Shaping a nanobody against a Streptomyces ABM domain protein

The target, an ABM domain-containing protein from Streptomyces: MVVTMPPLGMRDGSARNSRCMKARHAMIRCMEKMTMLTLRPSAGRVEEVIAYYRTAGILEGSGAITAHVLVAEDDPGTVVVAALWADPAAYATWQNSPERLEFGRGMAPFFDSADGAHTREFRVAHGNIPDP

The starting binder, a nanobody numbered sequentially along its chain: QVQLQESGGGLVQAGGSLRLSCAVSGSFFPGDKVDWYRQAPGKQRELVASLNFFGVENYADSVKGRFTITRDNAKNTVYLQMNSLKPEDTAVYYCHATGGSGGTSYPRVDYWGQGTQVTVSS

Predicted starting complex, target first:
């Protein structure tokens, strides 16, 4: 899967101060956001959570550039959903979407407590995916 | 740094409505759980409303049907809509959120606002 990024004009970058939008790769990296959702389902329910993601197809419709459901190799009770977003607005749109809210409600029965979901957000400072 | 700042409090007559806002400033919006607490003079702080990561809402019995918690991630804001207000609702209302550092190895972080006064006159 190739992720398409808009080109960043080097000429435009020279005309603007500290703005990221004109340096090719620097603008893209300044705006991109990665999110890590750590999920700790109830004992024995990790496979059900993974199946729910797969069956619902929710990540495929999220607008993320890439998204993966990961299982921690050293802690199989931990699932991490890693997603790359074009900018913070793309993530916010997803967070507010009715589809995400409905998916979240369907996830709730797989968890014993509110402690079962943790989020972390990162601004991407550097990546190795070339522009097309 | 994430900071929470409440607004929208004030004096209102019984039966009236207020909407509290909690502006979240900083580099991100904590995503795990958002809550409103309140503390009346001489009482312990109590949970009023919560909205967890999965979108499940919970309310104190005393406010069910009258209060609604929402969040808007595009505006980095949490709201508490308070309808049919009673003198018993008089309190300082606090915004609370969790998240932000809940990665694989780190504990969940709690964020608190400074509070906003709501006074309901009879």

The site on the target combines a helical face carrying G104, M107 and A108, a loop from F111 to D115, and strand residues including L37, L39 and A117 through E121. Every structure and outcome here is computed by a model, and none was measured. Each trial edits the binder and is compared with the running best, initially the starting design.

What does D32->S + G102->N do? In CDR1, D32 lies against target H118 and hydrogen-bonds to T119, while G102 in CDR3 has no steady contact.

Prediction: This variant binds far worse and has no reliable placement on the target. Serine may be too short to keep the aspartate's hydrogen bonds, though the second edit could contribute.

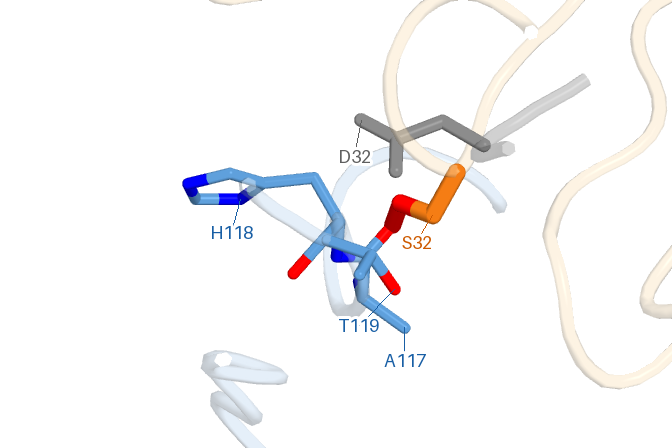
D32->S near target A117, H118 and T119, with the old side chain gray, the new one orange and target residues blue. The close-ups each come from a single predicted structure, whose polar contacts are dashed; only those that persist from model to model count as bonds in the text.

How does F54->N + S101->L fare? The CDR2 ring of F54 nestles among target G104, M107, A108, F111 and A117, and its backbone bonds to R105. S101 in CDR3 only grazes target R120.

Prediction: Binding is far worse, and the model cannot settle on a pose. A small polar amide is probably a poor filling for that greasy pocket.

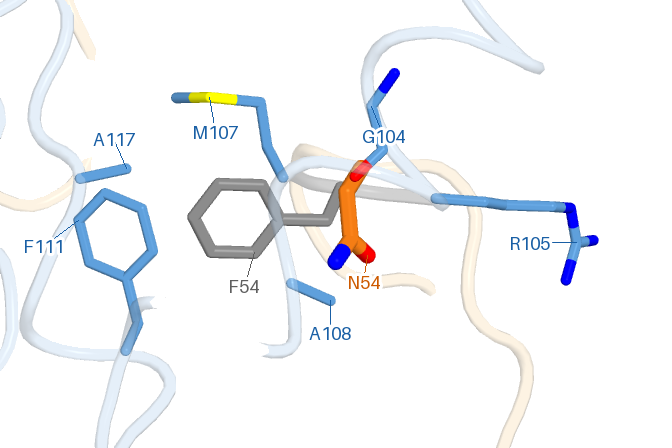
F54->N overlaid on the earlier pose, near target M107, A108 and F111.

What about G55->L + R108->T? The backbone of G55 in CDR2 hydrogen-bonds to target R105. R108 in CDR3 forms a salt bridge with target D115 and hydrogen bonds to H118 and the nearby backbone.

Prediction: The pair binds far worse, with no dependable pose. Threonine lacks arginine's reach and charge, and leucine may strain a turn suited to glycine.

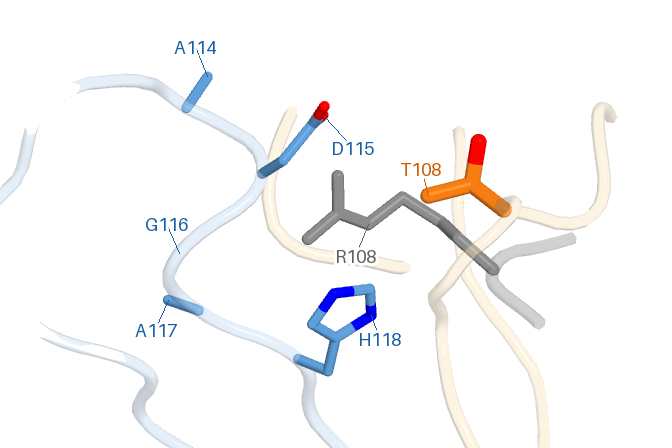
R108->T overlaid on the earlier pose, near target D115, A117 and H118.

What follows from V56->P + G100->L? V56 in CDR2 brushes target A108, and G100 in CDR3 bonds backbone to backbone with target T119.

Prediction: Far worse binding results, and the placement is uncertain. Proline could distort CDR2, or leucine could crowd the target strand.

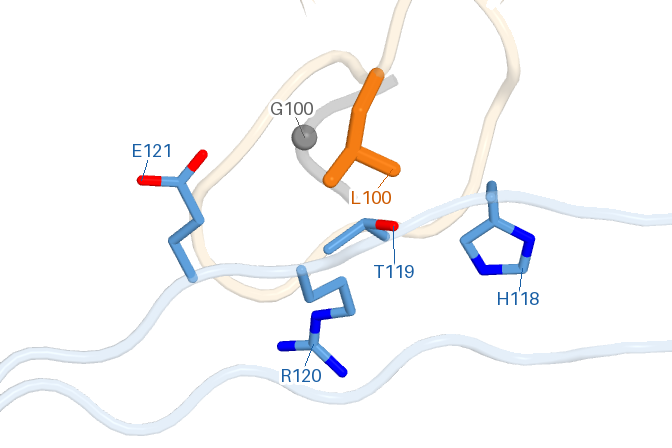
G100->L beside target T119, R120 and E121.

Where does F54->W + G55->N lead? These edits replace the ring in the pocket and the glycine bonded to target R105.

Prediction: Binding is about the same. W54 contacts target L39, F103, G104, M107, A108 and F111, and N55 meets L101. The bonds to R105 disappear, as does one from framework N73 to target N96, so new packing may offset lost hydrogen bonds.

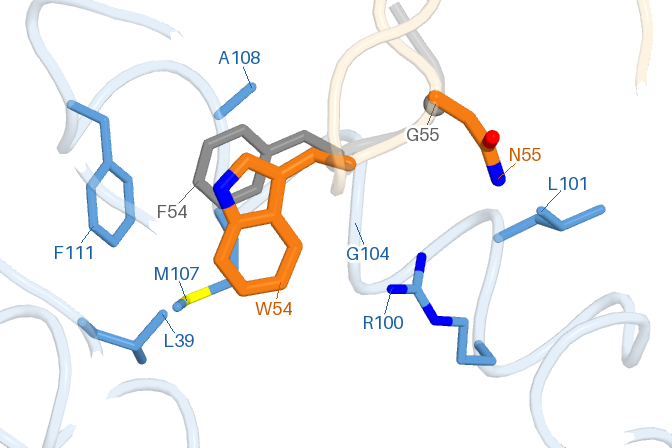
F54->W + G55->N among target L39, L101, M107 and F111.

And G102->S + R108->K? G102 has no regular partner, whereas R108 grips target D115, A117 and H118.

Prediction: This pair binds about as well as the running best. K108 keeps the D115 salt bridge and rests against H118, and S102 skims R120. Arginine's hydrogen bonds and the bond from G55 are gone, suggesting that the charge matters more than they do.

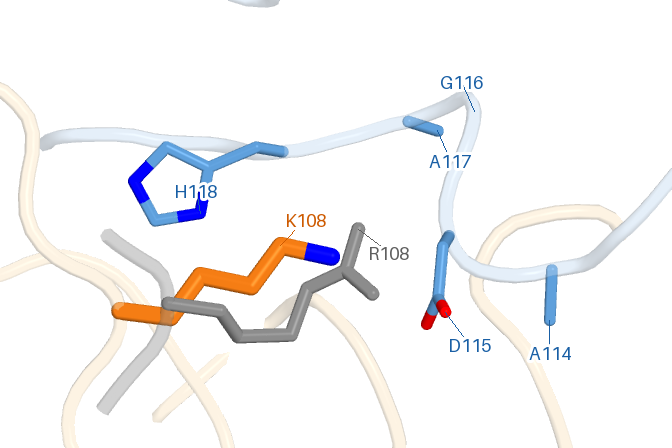
R108->K near target D115 and H118.

What happens with F54->E + R108->S? Again, F54 occupies the pocket by target F111, and R108 pairs with target D115.

Prediction: The variant binds far worse and finds no convincing pose. Burying a carboxylate and removing a salt bridge could each be costly.

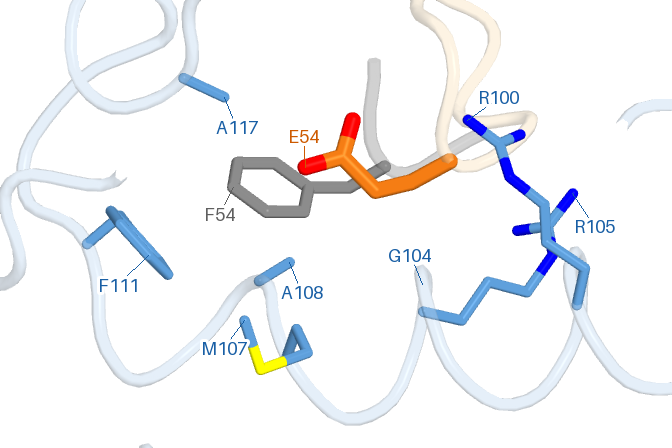
F54->E overlaid on the earlier pose, near target M107, A108 and F111.

How about F54->S + G102->F? One edit changes the ring touching target M107 and F111, the other a glycine without steady contacts.

Prediction: Binding comes out far worse, with no trustworthy pose. Serine would leave the pocket largely empty, and a ring on another loop apparently cannot compensate.

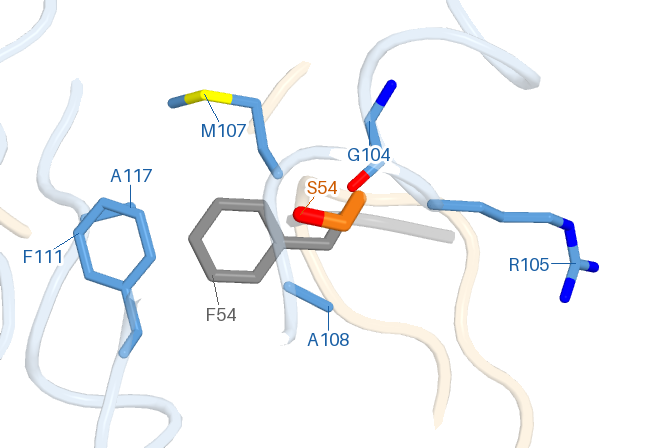
F54->S overlaid on the earlier pose, near target M107, F111 and A117.

What comes of G100->L + G102->L? Of these CDR3 glycines, only G100 has a steady partner, the backbone of target T119.

Prediction: This design binds worse, and its pose is unresolved. Both variants with L100 have lost ground, hinting at limited room, although neither tests it alone.

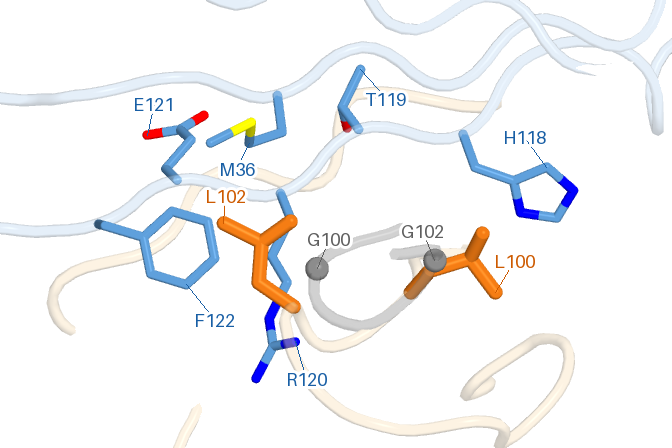
G100->L + G102->L overlaid on the earlier pose, along target H118 through F122.

What is the effect of D32->S + G99->I? D32 engages target H118 and T119, while G99 in CDR3 lightly touches T119.

Prediction: It binds far worse, without a credible pose. A second setback with S32 points to the aspartate, but isoleucine could also obstruct the approach.

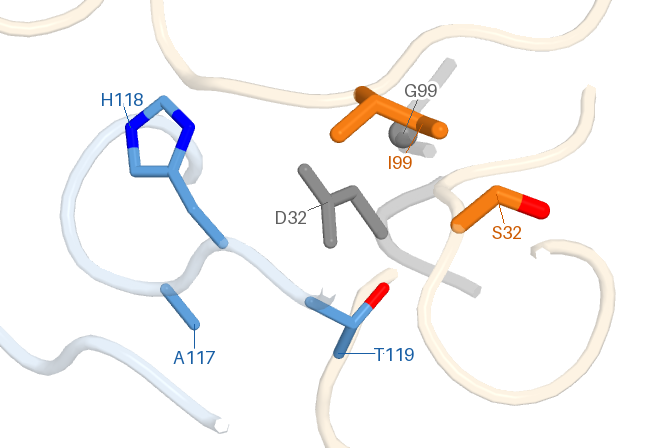
D32->S + G99->I overlaid on the earlier pose, near target H118 and T119.

What does E57->T + G100->A bring? E57 in CDR2 grazes target R105, and G100 makes its backbone bond to target T119.

Prediction: The pair binds far better and becomes the running best, carrying both edits forward. The pose shifts: A100 rests against target R120, and T57 has no steady contact. Binder D32 presses against T119, and binder K33 gains contact with A114 and a salt bridge to D115, while the backbone bonds to R105 are lost. A methyl group may fit where leucine seemingly did not, but either edit could drive the shift.

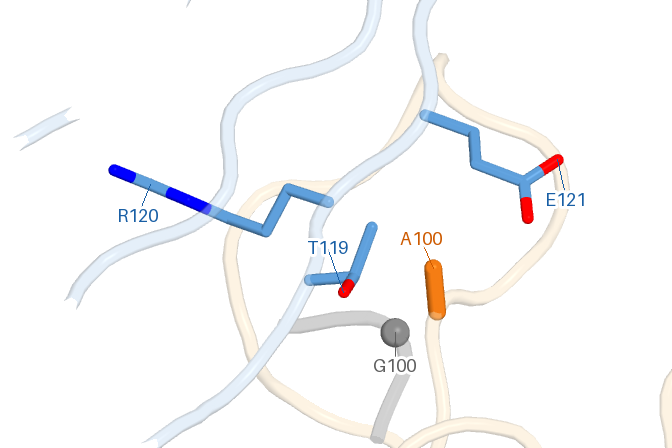
G100->A beside target T119, R120 and E121.

How does V56->A + N58->H play out? In this pose, V56 sits against target A108, F111, S113 and A114. Its CDR2 neighbor N58 touches S113 and hydrogen-bonds to the backbone of D112 and A114.

Prediction: Binding falls far below the running best, and no firm pose emerges. Alanine would cover less surface, and histidine may not reproduce the amide's bonding geometry.

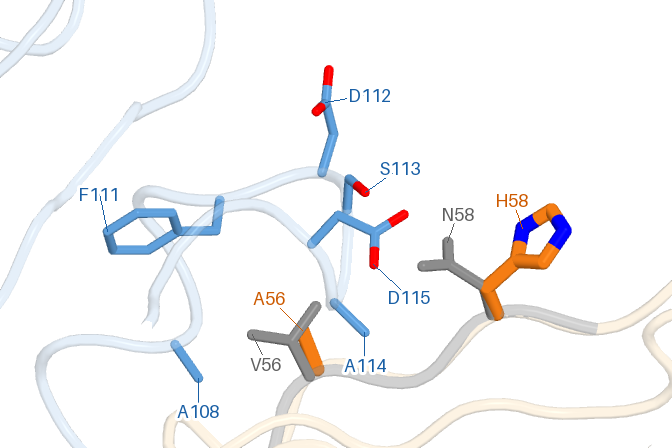
V56->A + N58->H overlaid on the earlier pose, near target A108 and F111 through D115.

What about G103->N + Y106->L? In CDR3, G103 skims target E121, F122 and R123, and Y106 leans on target R120.

Prediction: Binding is essentially unchanged. Neither new residue holds a steady contact, which suggests the old contacts contribute little.

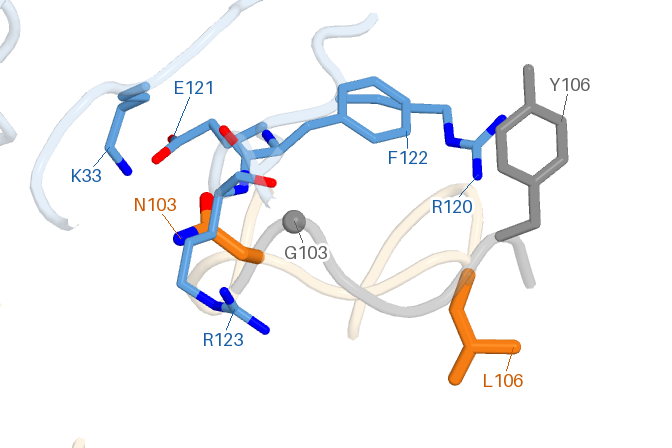
G103->N + Y106->L near target R120 through R123.

What do we expect from F53->L + Y106->D? F53 in CDR2 contacts target L37, R100 and A117, and Y106 lies against target R120.

Prediction: This variant binds better, and both edits enter the running best. L53 only brushes R100 and A117, and D106 has no steady partner, so their own contacts do not explain the gain. Elsewhere, A100 meets target T119, and S101 forms backbone hydrogen bonds with T119 and E121. Losing a bulky ring may let CDR3 settle along the strand.

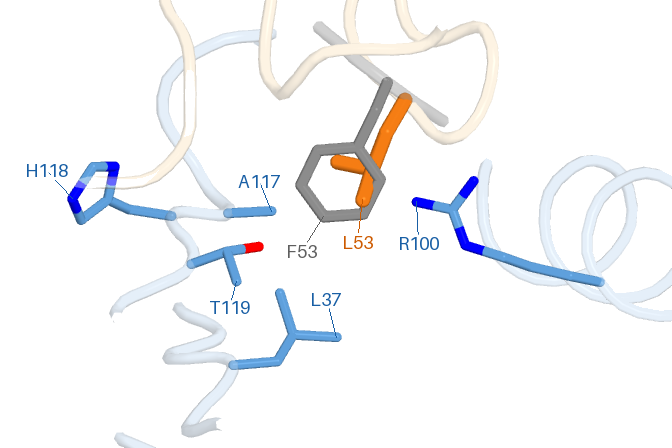
F53->L near target L37, R100 and A117.

What happens with F54->Y + S101->T? F54 fills its pocket, now including target L39. S101 hydrogen-bonds to target H118 and to the backbone of T119 and E121.

Prediction: Binding stays about level, so the running best stands. Y54 keeps the same pocket neighbors, but T101 merely grazes E121. A100 loses its contacts and N58 its bond to D112, while binder P30 reaches target L101 and N58 gains contact with A114. The retained packing and these gains may cushion the losses.

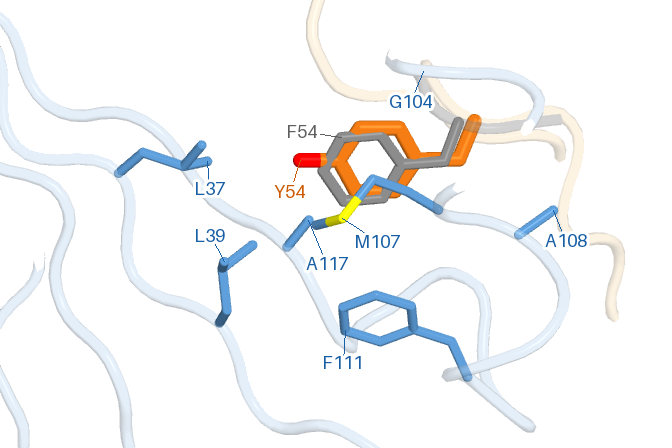
F54->Y among target L39, M107, A108 and F111.

The overall best carries F53->L + E57->T + G100->A + Y106->D. It is predicted to bind far better than the start, with a confidently modelled interface.

Its sequence: QVQLQESGGGLVQAGGSLRLSCAVSGSFFPGDKVDWYRQAPGKQRELVASLNLFGVTNYADSVKGRFTITRDNAKNTVYLQMNSLKPEDTAVYYCHATGASGGTSDPRVDYWGQGTQVTVSS

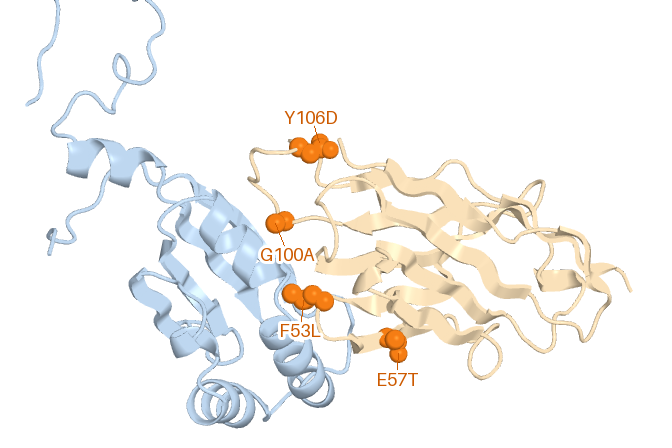
The whole final complex, with the target pale blue, the binder pale orange and side chains that differ from the start as orange spheres.

What does this target want from a binder? The predictions favor an aromatic ring at binder position 54, in the pocket lined by target L39, M107, A108 and F111. Variants with tryptophan or tyrosine there hold level, while those with small polar or acidic residues fall far behind.

Along the target loop, they favor the nonpolar V56, an amide at binder 52 and 58 for backbone hydrogen bonds, and a positive charge facing D115, supplied by R108 at the start and K33 in the best design. Along the strand, they favor binder D32 bonding to H118 and T119, a small alanine at 100, and S101 pairing with the target backbone.

Avoid shrinking binder D32 or V56, adding bulk at 99 or 100, and putting proline at 56, and be wary of removing the charge at 108. Because every trial pairs two edits, these single-position preferences remain inferences.